# Substitutions in a nanobody against a Bacilli inorganic diphosphatase

The target is inorganic diphosphatase from Bacilli: MSRLINVTIDRPIGYKNEQGTVYPINYGHVKNIIAGDGEEQDAYVISNTVNGPIESFEGVLIAIVKRHDDNETKWIISAPGETYTTEELSDKVHFIEQYFDTSIYLVD

The starting nanobody, numbered sequentially along the chain: QVQLQESGGGLVQAGGSLRLSCAASGRSISYYAMGWFRQAPGKEREFVAAITKIGGRTYDADSVKGRFAISRDNAKNTVYLQMNSLKPEDTAVYYCAALVMSSGLRYAPLYDYWGQGTQVTVSS

The two are predicted to dock like this:
């Protein structure tokens, strides 16, 4: 049984930063979790139950985004019962991950 | 939302020092990783230095390593860039920026909020 994880959304769908990067998915951090680098655990929210900007999301960890030669990871959180391929997830996070040399690992 | 205002730029002789300040308002900088970038005329904006949100780890571009030091004072809501041993190639507009993410600190496209910039000119 996967534990429920609460994500606080920092960049909702449609957010555009001052450099022109547009967020097509909700992105934030996992409440009360410190990542291996001593910083907050960043997370993408990818779910068929989410159609637009949200302030928070409760779901399950479905994948980990890892960077080569980096002690940093990002989590991908979805609704329980949703499944994705690594290719599908890679496409959805490409808007940020295009700047990094990354691998995506599914969590079962 | 945070607003950022740089200060401390100016004209300095090669070998000299400057300290840039980035005063934040509207929100505490404790919510952000903070970075300094610079842009010389006709060049792309380039990474200079960054400091993480929680742990205070710092990152420097190779071109400024050992000469520049970023720091933050959350109580004063201010970020600093100490610049020593300045060279003519350091001449640029310097920008302070804030990042909500905990990683990717050297990548300008990821930064959420930006200051207006302060000019640093290093004469030979």
């Amino acid at each position: 049984m996967s534990r429920l994880i609460n994500v606080t959304i920092d960049r909702p769908i449609g957010y555009k930063n001052e450099q022109g990067t547009v967020y097509p998915i909700n992105y934030g951090h996992v409440k009360n979790i410190i990542a291996g680098d001593g910083e907050e655990q960043d997370a993408y929210v990818i779910s068929n139950t989410v159609n637009g900007p949200i302030e928070s999301f409760e779901g399950v960890l479905i994948a980990i985004v890892k960077r080569h030669d980096d002690n940093e990871t990002k989590w991908i959180i979805s609704a329980p019962g949703e499944t994705y391929t690594t290719e599908e997830l890679s496409d959805k996070v490409h808007f940020i991950e295009q700047y990094f040399d990354t691998s995506i690992y599914l969590v079962d | 939302q945070v607003q950022l205002q740089e200060s401390g730029g100016g004209l300095v002789q090669a070998g000299g020092s400057l300290r840039l300040s980035c005063a934040a308002s509207g929100r505490s900088i404790s919510y952000y990783a903070m970075g300094w970038f610079r842009q010389a005329p006709g060049k792309e904006r380039e990474f200079v230095a960054a400091i993480t949100k929680i742990g205070g780890r710092t990152y420097d571009a190779d071109s400024v390593k050992g000469r520049f030091a970023i720091s933050r004072d959350n109580a004063k809501n201010t970020v600093y860039l100490q610049m020593n041993s300045l060279k003519p190639e350091d001449t640029a507009v310097y920008y302070c920026a804030a990042l909500v993410m905990s990683s990717g600190l050297r990548y300008a496209p990821l930064y959420d909020y930006w200051g207006q910039g302060t000019q640093v000119t290093v004469s030979s």

All structures here are computed, and every binding outcome is a prediction drawn from them, with nothing measured.

## The CDR3 loop

Step 1 changes the binder's Ser102 to Tyr, and the prediction is a regression from the running best, which is the starting design. Neither version settles into a reliable pose on the target, so no contact can explain the loss. Ser102 stays.

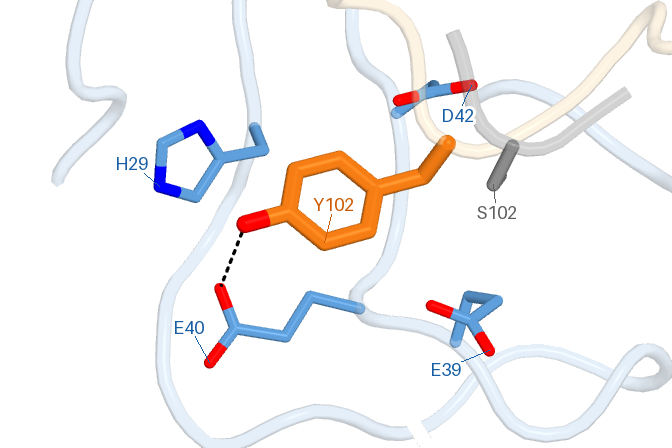
Ser102 to Tyr near the target's His29, Glu39, Glu40 and Asp42, with the old side chain gray, the new one orange and target residues blue. Here and below, any dashes link polar atoms that lie close in one sampled model; the description keeps to bonds found in a majority of the models.

In step 2, with Pro109 to Asp and Asp112 to Glu both present in CDR3, predicted binding appears diminished. The pair removes proline's backbone constraint and adds a negative charge, but with the pose still uncertain I can't blame either feature. Both are dropped.

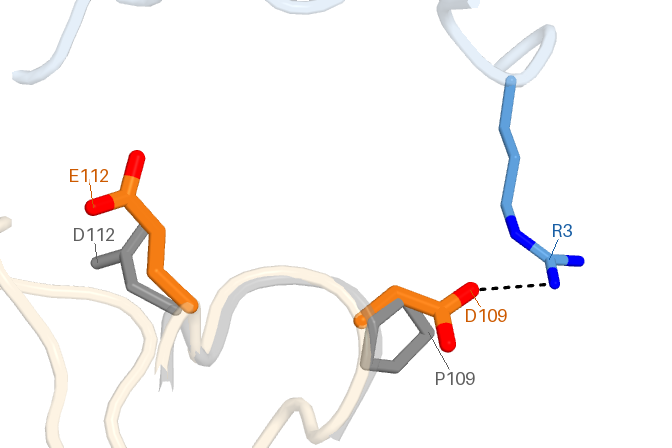
Pro109 to Asp and Asp112 to Glu, with the old binder laid onto the new pose and the target's Arg3 drawn.

From what the model says, step 3, the binder's Met101 to Phe, likely diminishes binding. A flexible hydrophobic side chain becomes a rigid aromatic one, and there is still no dependable complex to interpret. The starting design remains the running best.

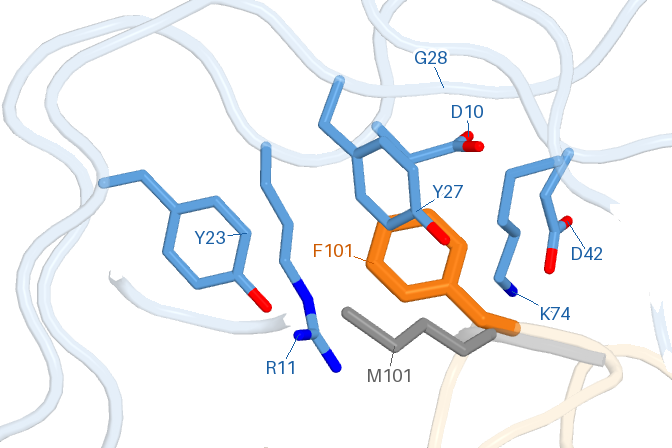
Met101 to Phe among the target's Asp10, Arg11, Tyr23, Tyr27, Asp42 and Lys74.

## CDR2 and the front half of CDR3

If Gly55 to Lys in CDR2 and Val100 to His in CDR3 are applied, as in step 4, binding is expected to go up. A credible pose now appears. The binder's Lys55 rests against the target's Gly38 and makes a backbone hydrogen bond to Glu39, while the binder's His100 lies against the target's Asp10. A positive charge may suit this acidic target loop, although no salt bridge from Lys55 is seen. The substitutions arrive together, so neither gets sole credit, and both are carried forward.

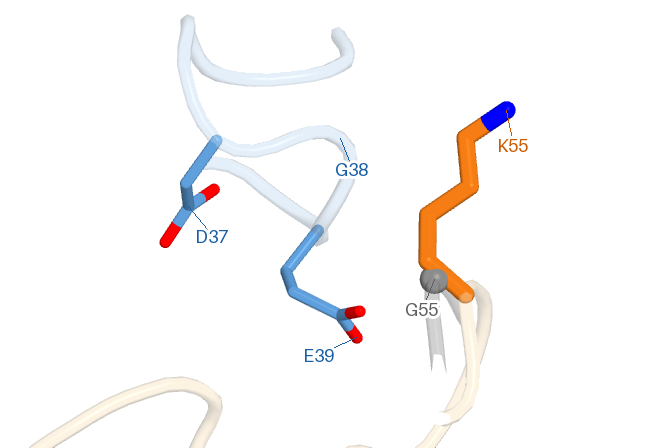
Gly55 to Lys beside the target's Asp37, Gly38 and Glu39.

In step 5, predicted binding under the binder's Ser102 to Ile is severely impaired. In the running best, this serine hydrogen bonds to the backbone of the target's Glu40 and makes two more hydrogen bonds to Asp42, one through its own backbone. With isoleucine, the pose becomes unreliable again. Tyrosine also does poorly here, so my inference is that the position needs to be small as well as polar. Ser102 is kept.

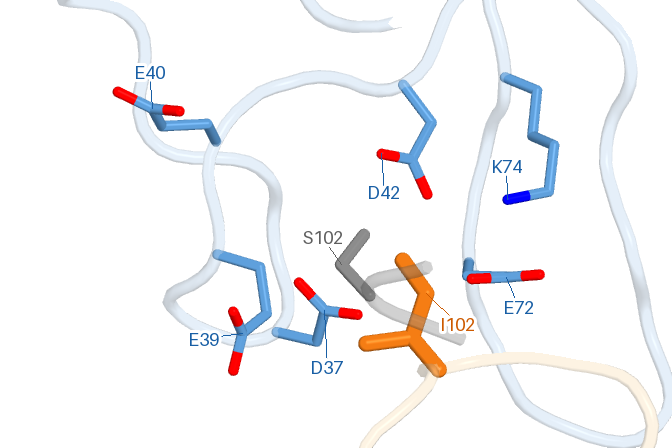
Ser102 to Ile near the target's Glu39, Glu40, Asp42, Glu72 and Lys74.

Step 6 takes the binder's Met101 to Asn, for a large predicted improvement on the running best. Methionine leans on the target's Arg11, Tyr23, Tyr27 and Ile96, whereas asparagine hydrogen bonds to Arg11 and Asp42 and fits against the latter. An amide can both accept and donate hydrogen bonds, which plausibly suits a spot between a basic and an acidic residue.

The neighbors rearrange too. The binder's Ser102 trades its bonds to the target's Glu40 and Asp42 for a hydrogen bond and close contact with Glu39, and the binder's Ser103 picks up a hydrogen bond to the target's Glu72. Asn101 joins the running best.

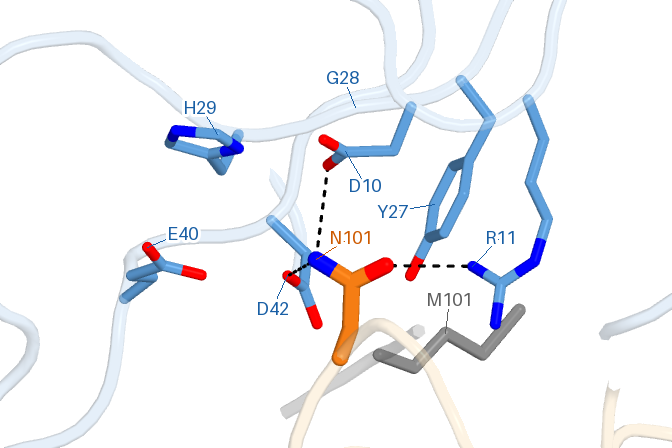
Met101 to Asn among the target's Asp10, Arg11, Tyr27, Glu40 and Asp42.

## The middle of CDR3

Step 7 pairs Gly104 to Met with Tyr107 to Val, and in their presence modelled binding appears enhanced. Glycine only grazes the target's Arg67, Asp70 and Phe100, while methionine reaches across the target's Tyr27, Ile96 and Phe100. Valine gives up tyrosine's hydrogen bond to the backbone of the target's Tyr99 but stays in contact with Tyr99 and Phe100.

Meanwhile the binder's Ser103 exchanges its hydrogen bonds with the target's Arg67, Glu72 and Lys74 for one to Asp42 and a backbone bond to Arg67. Covering more hydrophobic surface is a reasonable explanation for the gain, though the two substitutions aren't tested separately. Both are carried forward.

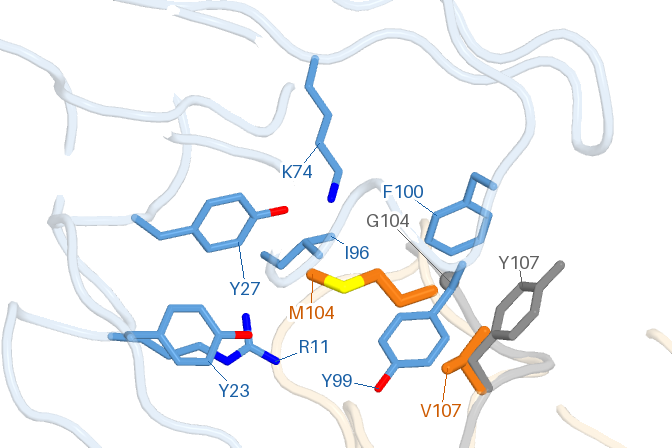
Gly104 to Met and Tyr107 to Val by the target's Tyr27, Lys74, Ile96, Tyr99 and Phe100.

## CDR2 and CDR3 on either side of Glu39

Going by the model, step 8, the binder's Lys55 to Ser, likely has little effect on binding. Serine loses the contact with the target's Gly38, keeps the backbone hydrogen bond to Glu39 and adds a second bond to that residue. Nearby, the binder's Ile54 now meets the target's Glu40, and the binder's Arg57 bonds to the backbone of the target's Asp37. A positive charge at position 55 therefore seems dispensable. With no clear gain, Lys55 stays.

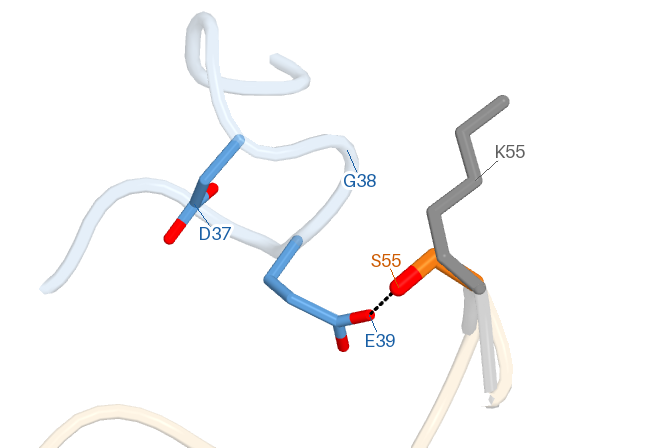
Lys55 to Ser beside the target's Asp37, Gly38 and Glu39.

If the binder's Asn101 to Leu is applied in step 9, predicted binding goes down sharply. Asparagine is by now hydrogen bonded to the target's Arg11, Tyr27 and Asp42. Leucine is similar in size but can only rest against Arg11 and Tyr27. The binder's Lys53 and Ser102 also lose their hydrogen bonds to the target's Glu39.

New contacts from the binder's Ile54 and Ser102 to the target's Glu40, and from the binder's His100 to the target's Arg11, evidently don't compensate. This suggests that the amide's polarity matters, and Asn101 is retained.

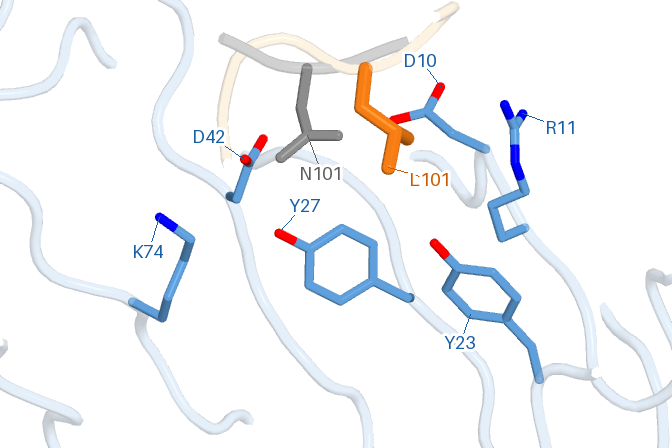
Asn101 to Leu among the target's Arg11, Tyr23, Tyr27, Asp42 and Lys74.

In step 10, binding under Ser102 to Asp plus Asp112 to Phe, both in CDR3, is predicted to be badly impaired. No trustworthy pose survives. The first substitution puts a negative charge where serine bonds to the target's Glu39. The second removes a salt bridge to the target's Arg11 and a hydrogen bond to Tyr15. Either could account for the loss, and neither is kept.

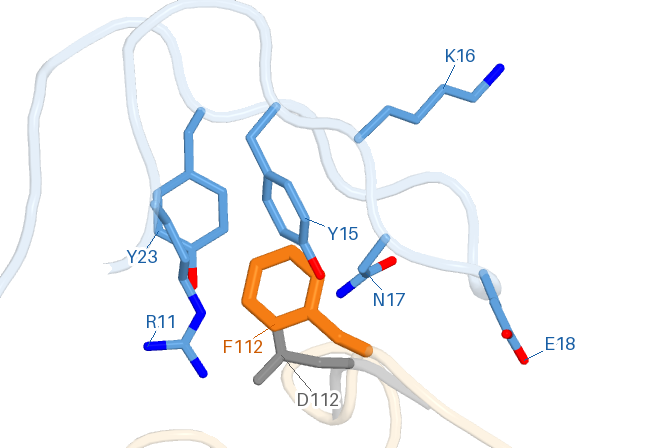
Asp112 to Phe, with the variant laid onto the earlier design's pose near the target's Arg11, Tyr15, Asn17 and Glu18.

Step 11 combines Lys55 to Arg in CDR2 with Tyr113 to Phe in CDR3, and predicted binding shows essentially no change from the running best. Arginine repeats lysine's contact with the target's Gly38 and its backbone bond to Glu39. Tyrosine only brushes the target's Glu18, and phenylalanine touches Glu18 and Tyr15 just as lightly. Such similar contacts fit a flat result, and the pair is not adopted.

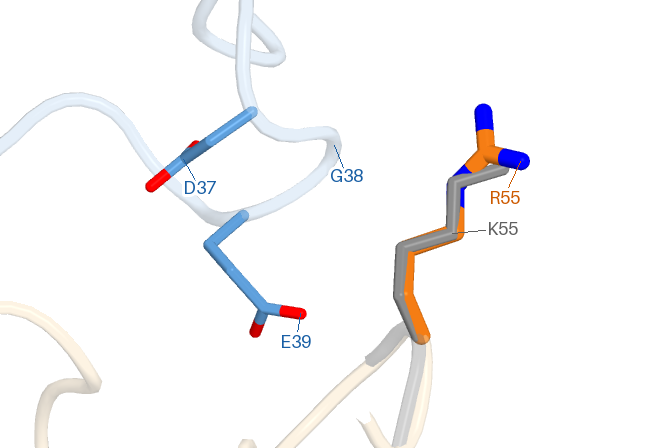
Lys55 to Arg beside the target's Asp37, Gly38 and Glu39.

## CDR3 positions 103 and 107

In the presence of the binder's Ser103 to Tyr, step 12, computed binding appears diminished. The ring lies against the target's Asp42, Arg67, Glu72 and Lys74, the backbone bond to Arg67 persists, and a hydrogen bond to Glu97 appears. Serine's hydrogen bond to Asp42 is lost, however. Crowding charged residues with a ring may cost more than the added contact returns, so a larger footprint is no guarantee of a better design. Ser103 stays.

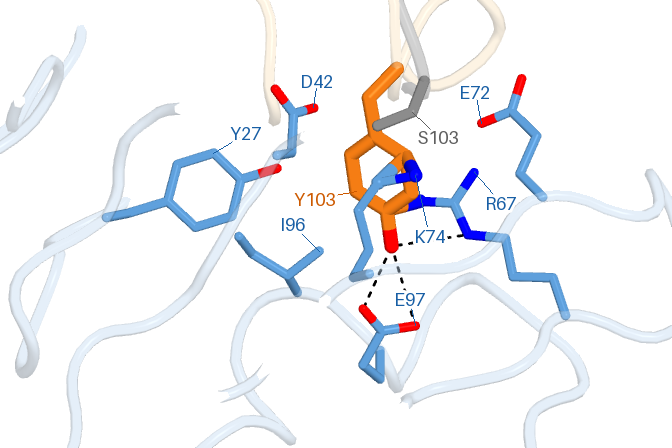
Ser103 to Tyr among the target's Asp42, Arg67, Glu72, Lys74 and Glu97.

According to the model, step 13, the binder's Val107 to Ile, likely leaves binding about where it is. Both side chains sit against the target's Tyr99 and Phe100, and the extra carbon finds no new partner. The running best keeps valine.

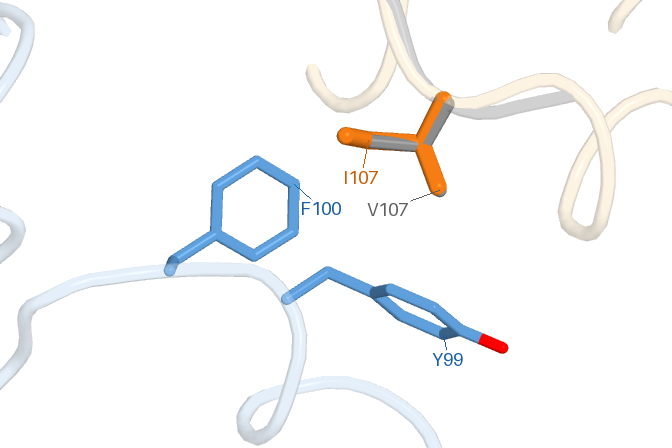
Val107 to Ile against the target's Tyr99 and Phe100.

## The start of CDR3 and the tip of CDR2

If His100 to Val and Asn101 to Ile are applied to the binder in step 14, binding is expected to drop a long way. Valine keeps histidine's contact with the target's Asp10 and adds Arg11. Isoleucine touches the target's Arg11 and Tyr27 but makes none of asparagine's hydrogen bonds. The binder's Ser102 also loses its bond to the target's Glu39, and the binder's Leu110 comes away from the target's Phe100.

Since leucine at 101 causes a similar loss alone, I suspect that position, although this pair doesn't isolate it. Both substitutions are discarded.

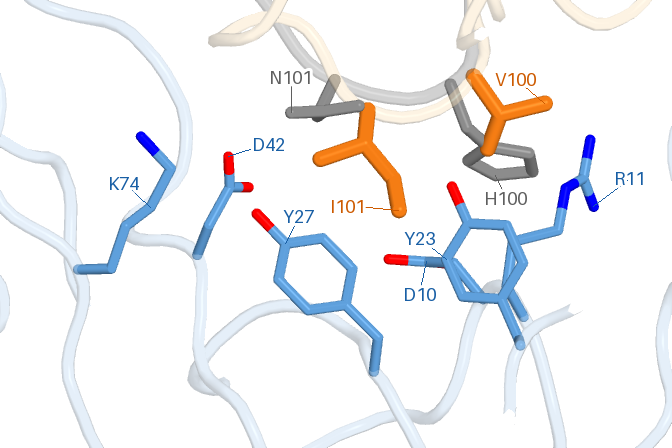
His100 to Val and Asn101 to Ile near the target's Asp10, Arg11, Tyr27 and Asp42.

In step 15, predicted binding under Ile54 to Gln in CDR2 and His100 to Tyr in CDR3 is heavily impaired. In the running best, the binder's Ile54 lies against the target's Glu39 and bonds to it through the backbone, while the binder's His100 touches the target's Asp10. The variant can't be placed reliably, so the contacts don't say which substitution is responsible. Neither is carried forward.

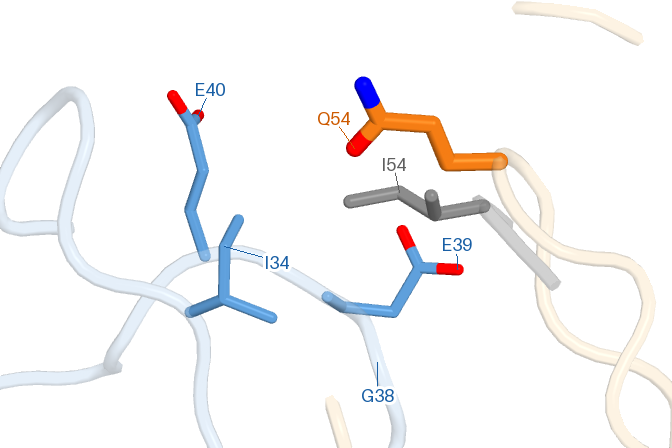
Ile54 to Gln near the target's Ile34, Gly38, Glu39 and Glu40.

Step 16 changes the binder's His100 to Ile, a predicted improvement on the running best. Histidine contacts the target's Asp10, and isoleucine covers both Asp10 and Arg11. A branched aliphatic side chain may fit well against the carbon portions of these charged residues. Valine makes the same contacts in step 14, which adds to the suspicion that position 101 causes that loss. Ile100 is carried forward.

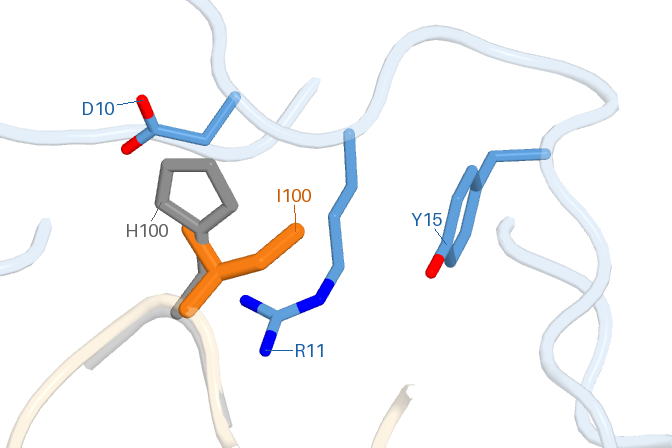
His100 to Ile beside the target's Asp10, Arg11 and Tyr15.

In step 17, with Lys53 to Ile and Gly56 to Asp in CDR2, modelled binding appears largely unaffected. Isoleucine loses lysine's salt bridge to the target's Glu40 but preserves the backbone hydrogen bond to Glu39. Glycine hardly reaches Glu39, and aspartate finds no stable partner. The salt bridge seems expendable, at least in this combination, and the running best is unchanged.

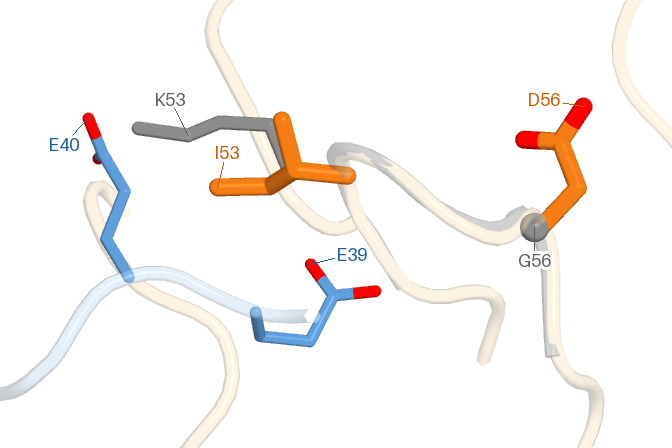
Lys53 to Ile and Gly56 to Asp near the target's Glu39 and Glu40.

## The whole interface

The best design overall comes from step 16: QVQLQESGGGLVQAGGSLRLSCAASGRSISYYAMGWFRQAPGKEREFVAAITKIKGRTYDADSVKGRFAISRDNAKNTVYLQMNSLKPEDTAVYYCAALINSSMLRVAPLYDYWGQGTQVTVSS

Relative to the start, it carries Gly55 to Lys, Val100 to Ile, Met101 to Asn, Gly104 to Met and Tyr107 to Val. Its predicted binding is far better, and its modelled pose is well defined.

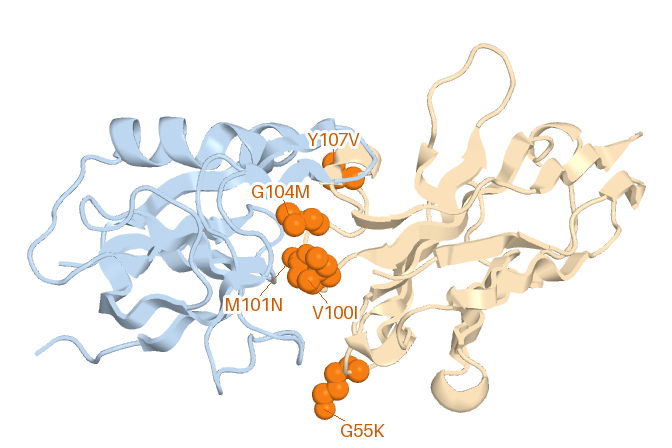
The final complex, with the target pale blue, the binder pale orange and the side chains that differ from the start as orange spheres.

The predictions favor a compact polar core in CDR3. The binder's Asn101 bridges the target's Arg11 and Asp42, while the binder's Ser102 and Ser103 hydrogen bond to the target's Glu39 and Asp42, respectively. Nonpolar side chains flank this core. The binder's Ile100 lies on the target's Asp10 and Arg11, and the binder's Met104, Val107 and Leu110 share the target's hydrophobic patch of Tyr27, Ile96, Tyr99 and Phe100. Valine and isoleucine serve about equally at 107.

CDR2 holds the target's Glu39 through the binder's Thr52 and the backbone of residues 53 to 55, which may explain why lysine, serine and arginine all suit position 55. At the end of CDR3, the binder's Asp112 pairs with the target's Arg11, and backbone bonds from the binder's Pro109, Tyr111 and framework Trp114 reach the target's Asn17, Glu18 and Thr21.

The predictions disfavor hydrophobic residues in place of the binder's Asn101 and bulky ones in place of Ser102 or Ser103. Ile54, Pro109 and Asp112 are changed only in pairs that lose ground, so keeping them is prudent, though the evidence is weaker.